Nanobody replacements against a Lacticaseibacillus camelliae repeat protein

A tryptophan on one of the helices was the most distinctive residue of the site, which also held tyrosines, leucines and a scattering of charged side chains. The target was the tetratrico peptide repeat group 5 domain-containing protein from Lacticaseibacillus camelliae, and the binder was a 122-residue nanobody (VHH). All structures were computed, and each outcome came from comparing the scores of predicted interfaces, with nothing measured.

Target sequence: MLDEDGRRRYLQQLVQRASELAKDHRSTWQIWTALGQAQLDLGDHQGAAATLHAARTACAPAAPITYLALAIAYAARNWRGVTQALHTLSDQPLGDLTAQQQETLTLLRRGADETG

Starting nanobody: QVQLQESGGGLVQAGGSLRLSCAASGTRYGLVDMGWYRQAPGKERELVAGIKLFGSPNYADSVKGRFTISRDNAKNTVYLQMNSLKPEDTAVYYCAVEELRGLTRGELEEYWGQGTQVTVSS

Folding the sequences together gives this model.
Amino acid sequence: MLDEDGRRRYLQQLVQRASELAKDHRSTWQIWTALGQAQLDLGDHQGAAATLHAARTACAPAAPITYLALAIAYAARNWRGVTQALHTLSDQPLGDLTAQQQETLTLLRRGADETG
Amino acid sequence: QVQLQESGGGLVQAGGSLRLSCAASGTRYGLVDMGWYRQAPGKERELVAGIKLFGSPNYADSVKGRFTISRDNAKNTVYLQMNSLKPEDTAVYYCAVEELRGLTRGELEEYWGQGTQVTVSS
């Protein structure tokens, strides 16, 4: 198990490598979403937002890209963005999301569906 | 409203292990962020480990590599596996959770457990 410094270095290397790969594989959402999530894990919220913008320009719409948008909006406490991303996801096939990601949607929707 | 039940604390010798559990009841909404904090006598409360709705868990430098946080969303429970315990880990450990009660105004409610004592003897 990596310690926290090792985890940070691994994430930094992942960001560098994913950024290089995205230049040559612009339509591959797997690269863009990995990059964006690694940036969020490092606390680089502005970088993650730039990655999302680039991904939307380069790729056809896909649930994993919208999920990245959801994660970015949540981290920024942008509740309107969270609501918009959840709405978009309700119209997308979810097969490309992991079971954990789908469970996260279920948890978040419990809060979204209640009007206080 | 949300009630937290902590368990798993106690007395253990240095080098030993303990597993803390914190089960939440009474929630109508999703529990989003969860964490463990500790407070030793004469010290300020500090974050030990956190698990956010998105992203990977985070740990205090003093416990990295030894402690592991995890969650079971079906049971609304957060765990802290503590290995290779040291006398410096002696503290009251508190779980904390956040409940998201609506997205329109972003109503986050924070709840704290009553604390469980962990004592690590030499």

Residues were numbered sequentially along each chain, with no antibody scheme. In the starting model, Leu53 and Phe54 of the binder's CDR2 loop lay against a largely nonpolar patch around target Tyr74 and Leu108. The CDR3 leucines at 100, 103 and 108 gathered around target Trp79, and Tyr29 of CDR1 rested on target Glu114. Each candidate was made from the best design so far, called the template, and compared with it.

G106I, in CDR3, was predicted to be strongly deleterious. The glycine had only grazed target Trp79, and the isoleucine candidate could not be placed reliably on the target, so there were no new contacts to interpret. A branched side chain may have lacked room there, or disfavored a loop shape open to glycine.

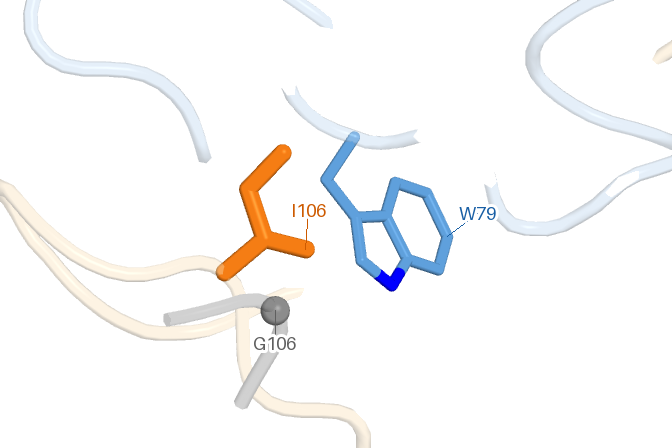
G106I near target Trp79, with the old residue in gray, the new side chain in orange and the target's residues in blue. Each close-up shows one of several predicted models, with close polar atoms joined by dashes; a bond that most other predictions lack is treated as absent in the text.

The CDR3 replacement L108I was neutral by the score and was not kept. Leucine and isoleucine both leaned on target Trp79, which suggested that this contact with the indole ring tolerated either branching pattern.

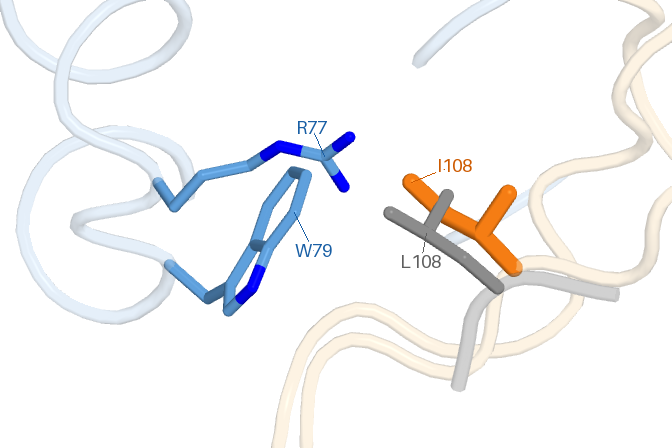
The binder's L108I replacement beside target Arg77 and Trp79.

With R105Y in CDR3, predicted binding was about the same, and the starting design remained the template. Arginine and tyrosine each made only glancing contact with target Trp79, so exchanging a charge for a ring added no real packing.

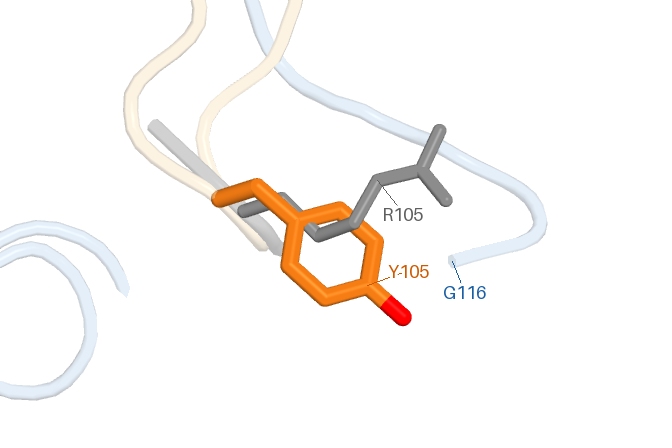
R105Y, shown with target Gly116.

The candidate carrying Y29K in CDR1 was predicted to bind more tightly. Where the tyrosine had rested on target Glu114, the lysine lay along target Gly111 and hydrogen-bonded to the backbone of Asp113 and Thr115. A flexible chain ending in an amino group probably suited the exposed carbonyls where the target's last helix gave way to its tail. Elsewhere, the backbone of binder Arg28 bonded to target Arg110, and binder Leu100 and Leu103 reached target Gly111 and Thr83, respectively. This candidate became the template.

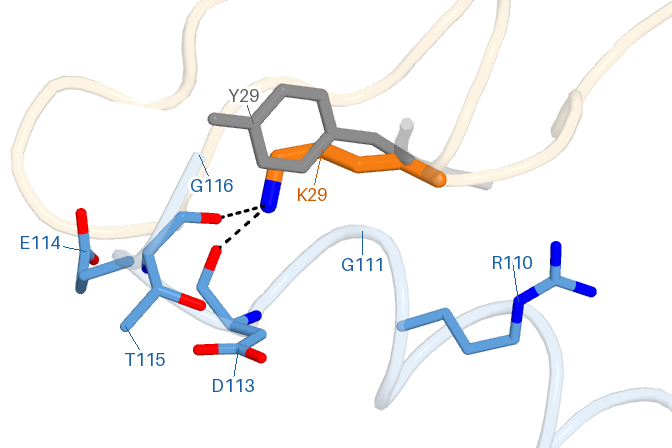
Y29K with target Arg110, Gly111 and the stretch from Asp113 to Gly116.

G55L, in CDR2, outperformed the template in silico. The glycine had merely skimmed target Gln37 and Asp41, whereas the leucine settled against target Leu40. Hydrogen bonds were gained from binder Asp33 to target Tyr74, from the binder's Phe54 backbone to target Gln37, and from binder Ser56 to target Arg7, a bond also seen at the start. Binder Arg28 lost its bond to target Arg110. The benefit plausibly came from covering nonpolar surface and seating the loop better. Leu55 was carried forward with Lys29.

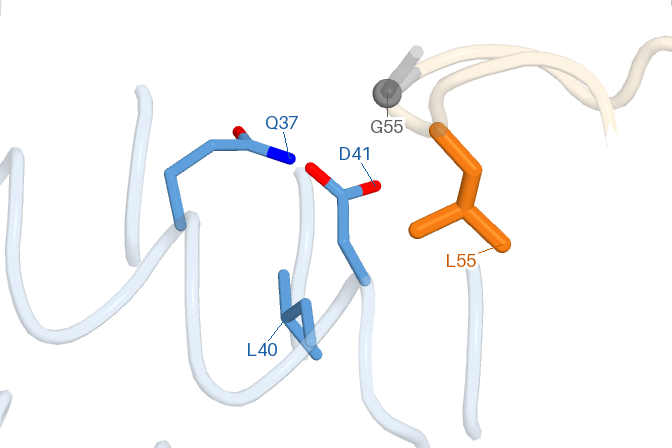
G55L among target Gln37, Leu40 and Asp41.

By the score, L53E in CDR2 was far inferior to the template. The leucine had contacted target Tyr74, Thr104, Leu107 and Leu108. The glutamate stayed against Tyr74 and Leu107 and hydrogen-bonded to Thr104, but no longer reached Leu108, and binder Lys29 lost its bond to target Asp113. The new hydrogen bond probably could not repay the cost of stripping water from a carboxylate in such nonpolar surroundings.

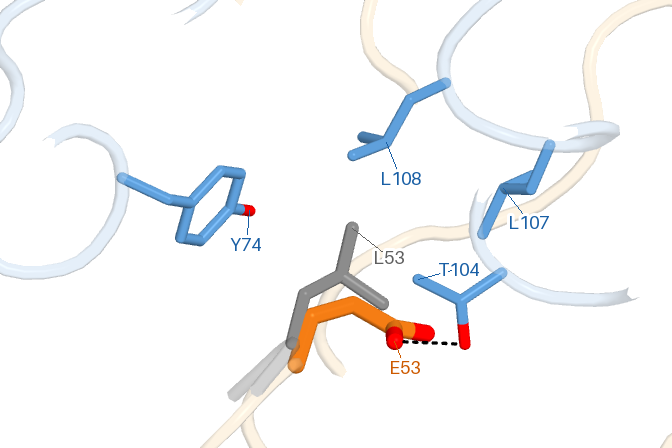
L53E with target Tyr74, Thr104, Leu107 and Leu108.

At the neighboring CDR2 position, the F54E candidate was predicted to bind much more weakly. The phenyl ring had occupied a pocket formed by target Tyr67, Leu70, Ala71, Tyr74, Thr104 and Leu108. Glutamate kept the backbone bond to target Gln37 and added hydrogen bonds to Tyr67 and Thr104, but gave up Leu70, Tyr74 and Leu108. Bonding to the pocket's hydroxyl groups appeared to be a poor substitute for filling it.

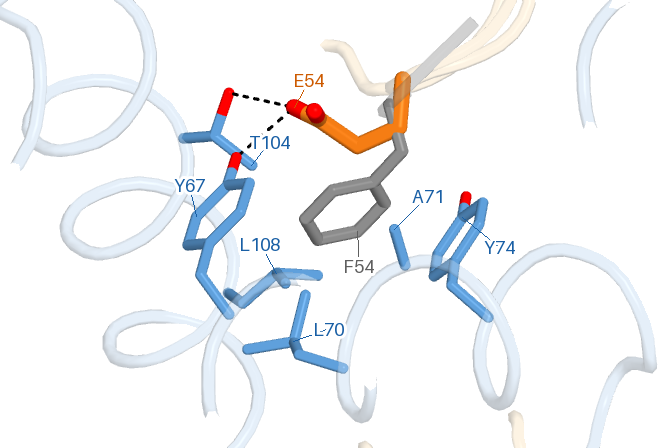
F54E amid target Tyr67, Leu70, Ala71, Tyr74, Thr104 and Leu108.

L100H, in CDR3, underperformed in silico by a wide margin. Histidine retained the leucine's contact with target Trp79 but not with Gly111. The main-chain hydrogen bond between binder Gly102 and target Gly111 also disappeared, as did the contacts of binder Leu53 with target Leu107 and binder Ser56 with target Arg7. The rigid, polar ring may have fitted badly and shifted the nanobody on the site.

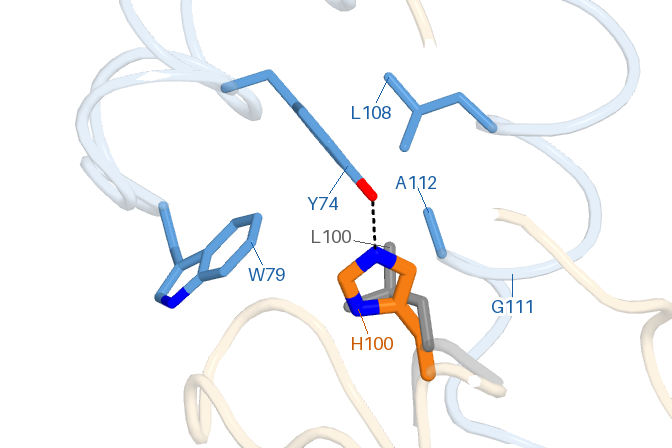
L100H with target Tyr74, Trp79, Leu108, Gly111 and Ala112.

The CDR2 replacement P57A was predicted to be neutral and was not adopted. Proline had just brushed target Arg7, and alanine made no consistent contact, although framework Lys64 now touched target Glu4. The loop apparently did not depend on proline's rigidity.

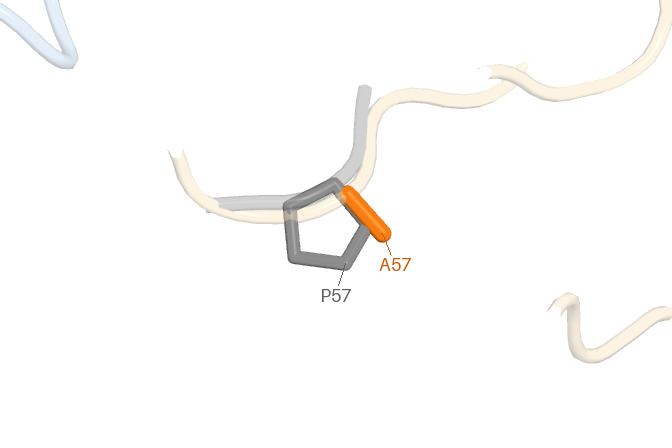
P57A, with no target residue near enough to be drawn.

For F54A in CDR2, the predicted effect was severely deleterious. The backbone bond to target Gln37 survived, but the methyl group reached only Ala71 in the pocket. Binder Lys64 gained a salt bridge to target Asp5, while CDR3 lost packing on target Thr83 and a backbone bond to Trp79. Since alanine introduced no charge, leaving the pocket largely empty seemed enough to account for a heavy loss.

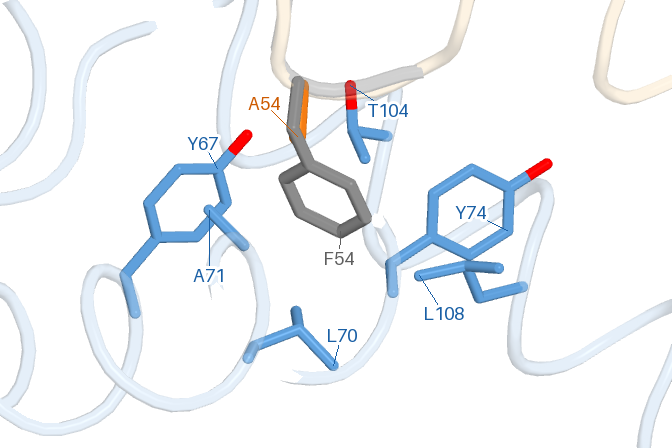
F54A with target Tyr67, Leu70, Ala71, Tyr74, Thr104 and Leu108.

S56K, also in CDR2, scored about level with the template, which was retained. Serine had hydrogen-bonded to target Arg7 and Asp41. Lysine lost those side-chain bonds, kept the backbone bond to Asp41 and lay against that residue without forming a salt bridge. Either the hydroxyl contributed little or the new packing made up for it.

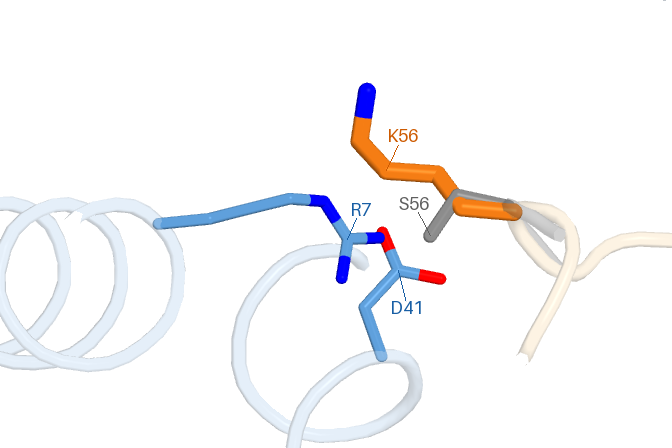
S56K beside target Arg7 and Asp41.

The candidate with F54P in CDR2 was greatly inferior by the score. Proline touched target Tyr67, Ala71 and Tyr74 but missed Leu70, Thr104 and Leu108. The backbone bond to target Gln37 was gone, consistent with proline's lack of an amide hydrogen. Binder Leu53 came away from target Tyr74 and Leu108, and binder Leu55 moved from target Leu40 to Ala75, suggesting a distorted loop as well as an underfilled pocket.

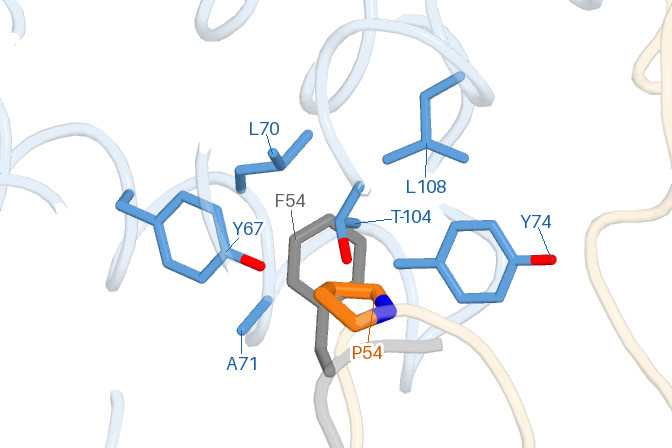
F54P, shown with target Tyr67, Leu70, Ala71, Tyr74, Thor104 and Leu108.

L53M in CDR2 left predicted binding essentially unchanged and was not carried forward. Like leucine, methionine contacted target Tyr74, Thr104, Leu107 and Leu108. Taken with the glutamate result, this implied that nonpolar character mattered more here than exact shape.

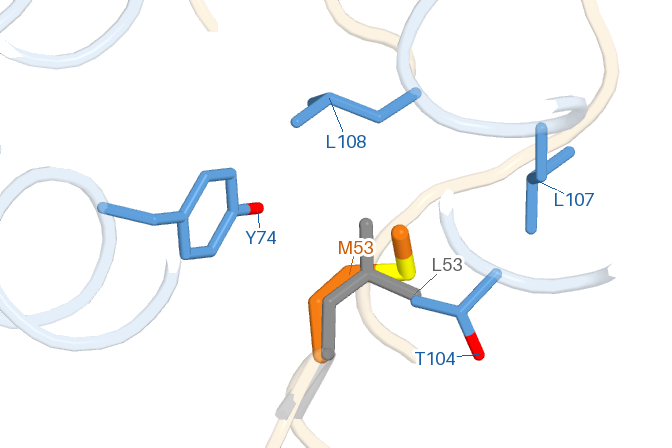
L53M against target Tyr74, Thr104, Leu107 and Leu108.

With F54H in CDR2, the nanobody was predicted to bind far more weakly. Histidine kept the backbone bond to target Gln37 and lay against Ala71, Tyr74 and Ala75, leaving Tyr67, Leu70, Thr104 and Leu108 behind. An aromatic ring alone was evidently insufficient, and the pocket seemed to prefer the larger, less polar phenyl group.

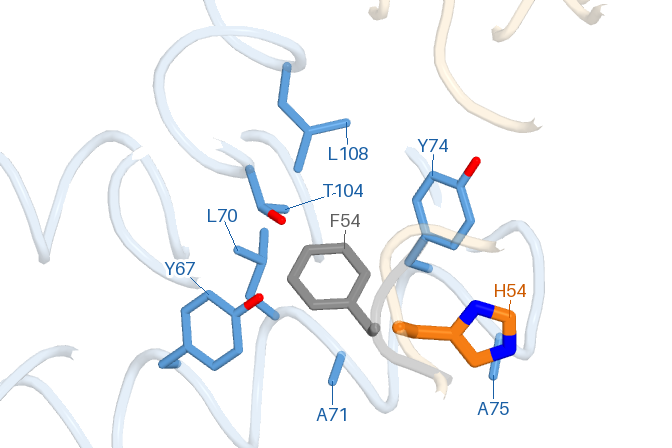
F54H with target Tyr67, Leu70, Ala71, Tyr74, Ala75, Thr104 and Leu108.

R105Y in CDR3, now made on the template carrying Lys29 and Leu55, was again predicted to be neutral and was set aside. Neither side chain did more than graze target Trp79. The bond from binder Ser56 to target Arg7 vanished at no evident cost, another sign that it mattered little.

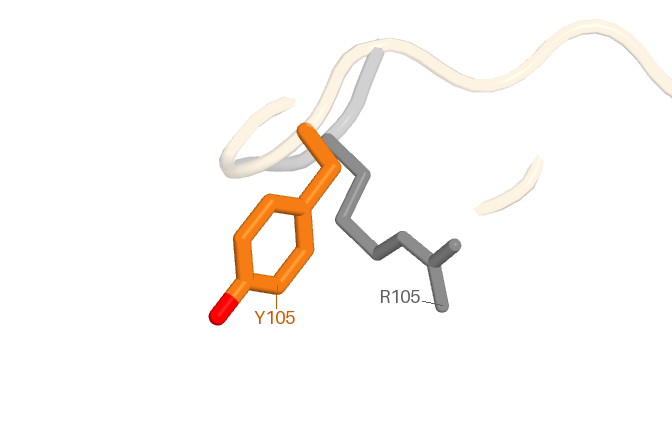
R105Y, with no target residue within drawing range.

L100G, in CDR3, performed on a par with the template in silico and did not replace it. The leucine's packing on target Trp79 and Gly111 was lost, and glycine only skimmed Arg110 and Gly111. Binder Leu103, however, left target Val82 and picked up target Tyr74 and Leu108, which may have compensated. The histidine penalty at position 100 therefore probably reflected an ill-suited side chain more than the absence of leucine.

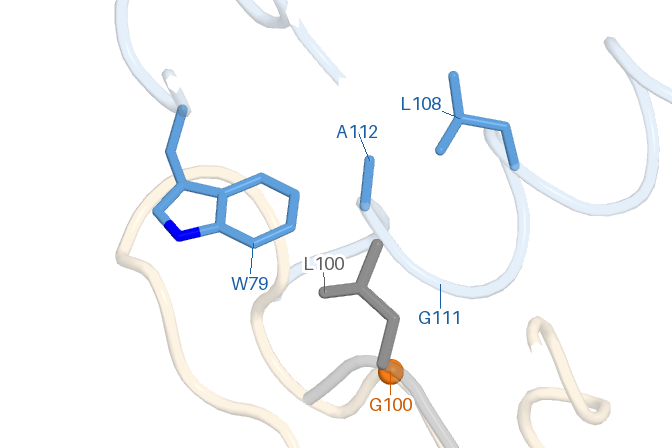
L100G near target Trp79, Leu108, Gly111 and Ala112.

The best design overall carried Y29K and G55L. It was far superior to the starting nanobody by the score, and its interface was predicted with confidence.

Final nanobody: QVQLQESGGGLVQAGGSLRLSCAASGTRKGLVDMGWYRQAPGKERELVAGIKLFLSPNYADSVKGRFTISRDNAKNTVYLQMNSLKPEDTAVYYCAVEELRGLTRGELEEYWGQGTQVTVSS

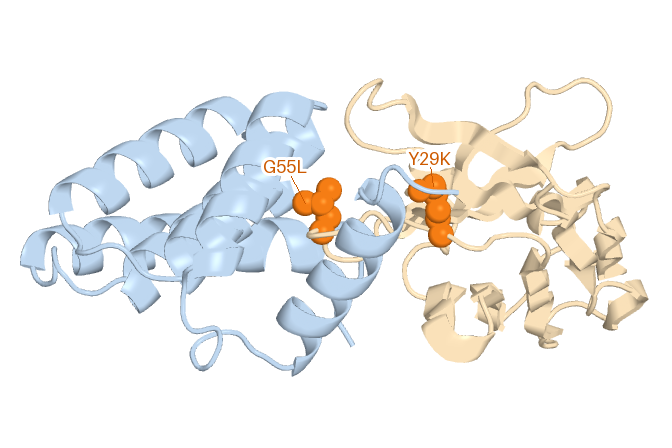
The final complex, with the target in pale blue, the binder in pale orange and the side chains from Y29K and G55L as orange spheres.

Taken together, the predictions favored a binder anchored by a nonpolar CDR2. That meant phenylalanine at 54 to fill the pocket lined by target Tyr67, Leu70, Tyr74 and Leu108, leucine or methionine at 53 beside it, and leucine at 55 to cover target Leu40. In CDR1, they preferred lysine to tyrosine at 29, where it could bond to the backbone of the target's tail. In the favored model, CDR3 surrounded target Trp79 with aliphatic side chains, kept glycine at 106 and hydrogen-bonded to target Gly111 and Glu114. Binder positions 56, 57, 105 and 108 tolerated the replacements tried without gain, and position 100 tolerated glycine. The predictions argued against glutamate at 53 or 54 even when it made new hydrogen bonds, against a smaller or more polar residue or a proline at 54, and against histidine at 100 and isoleucine at 106.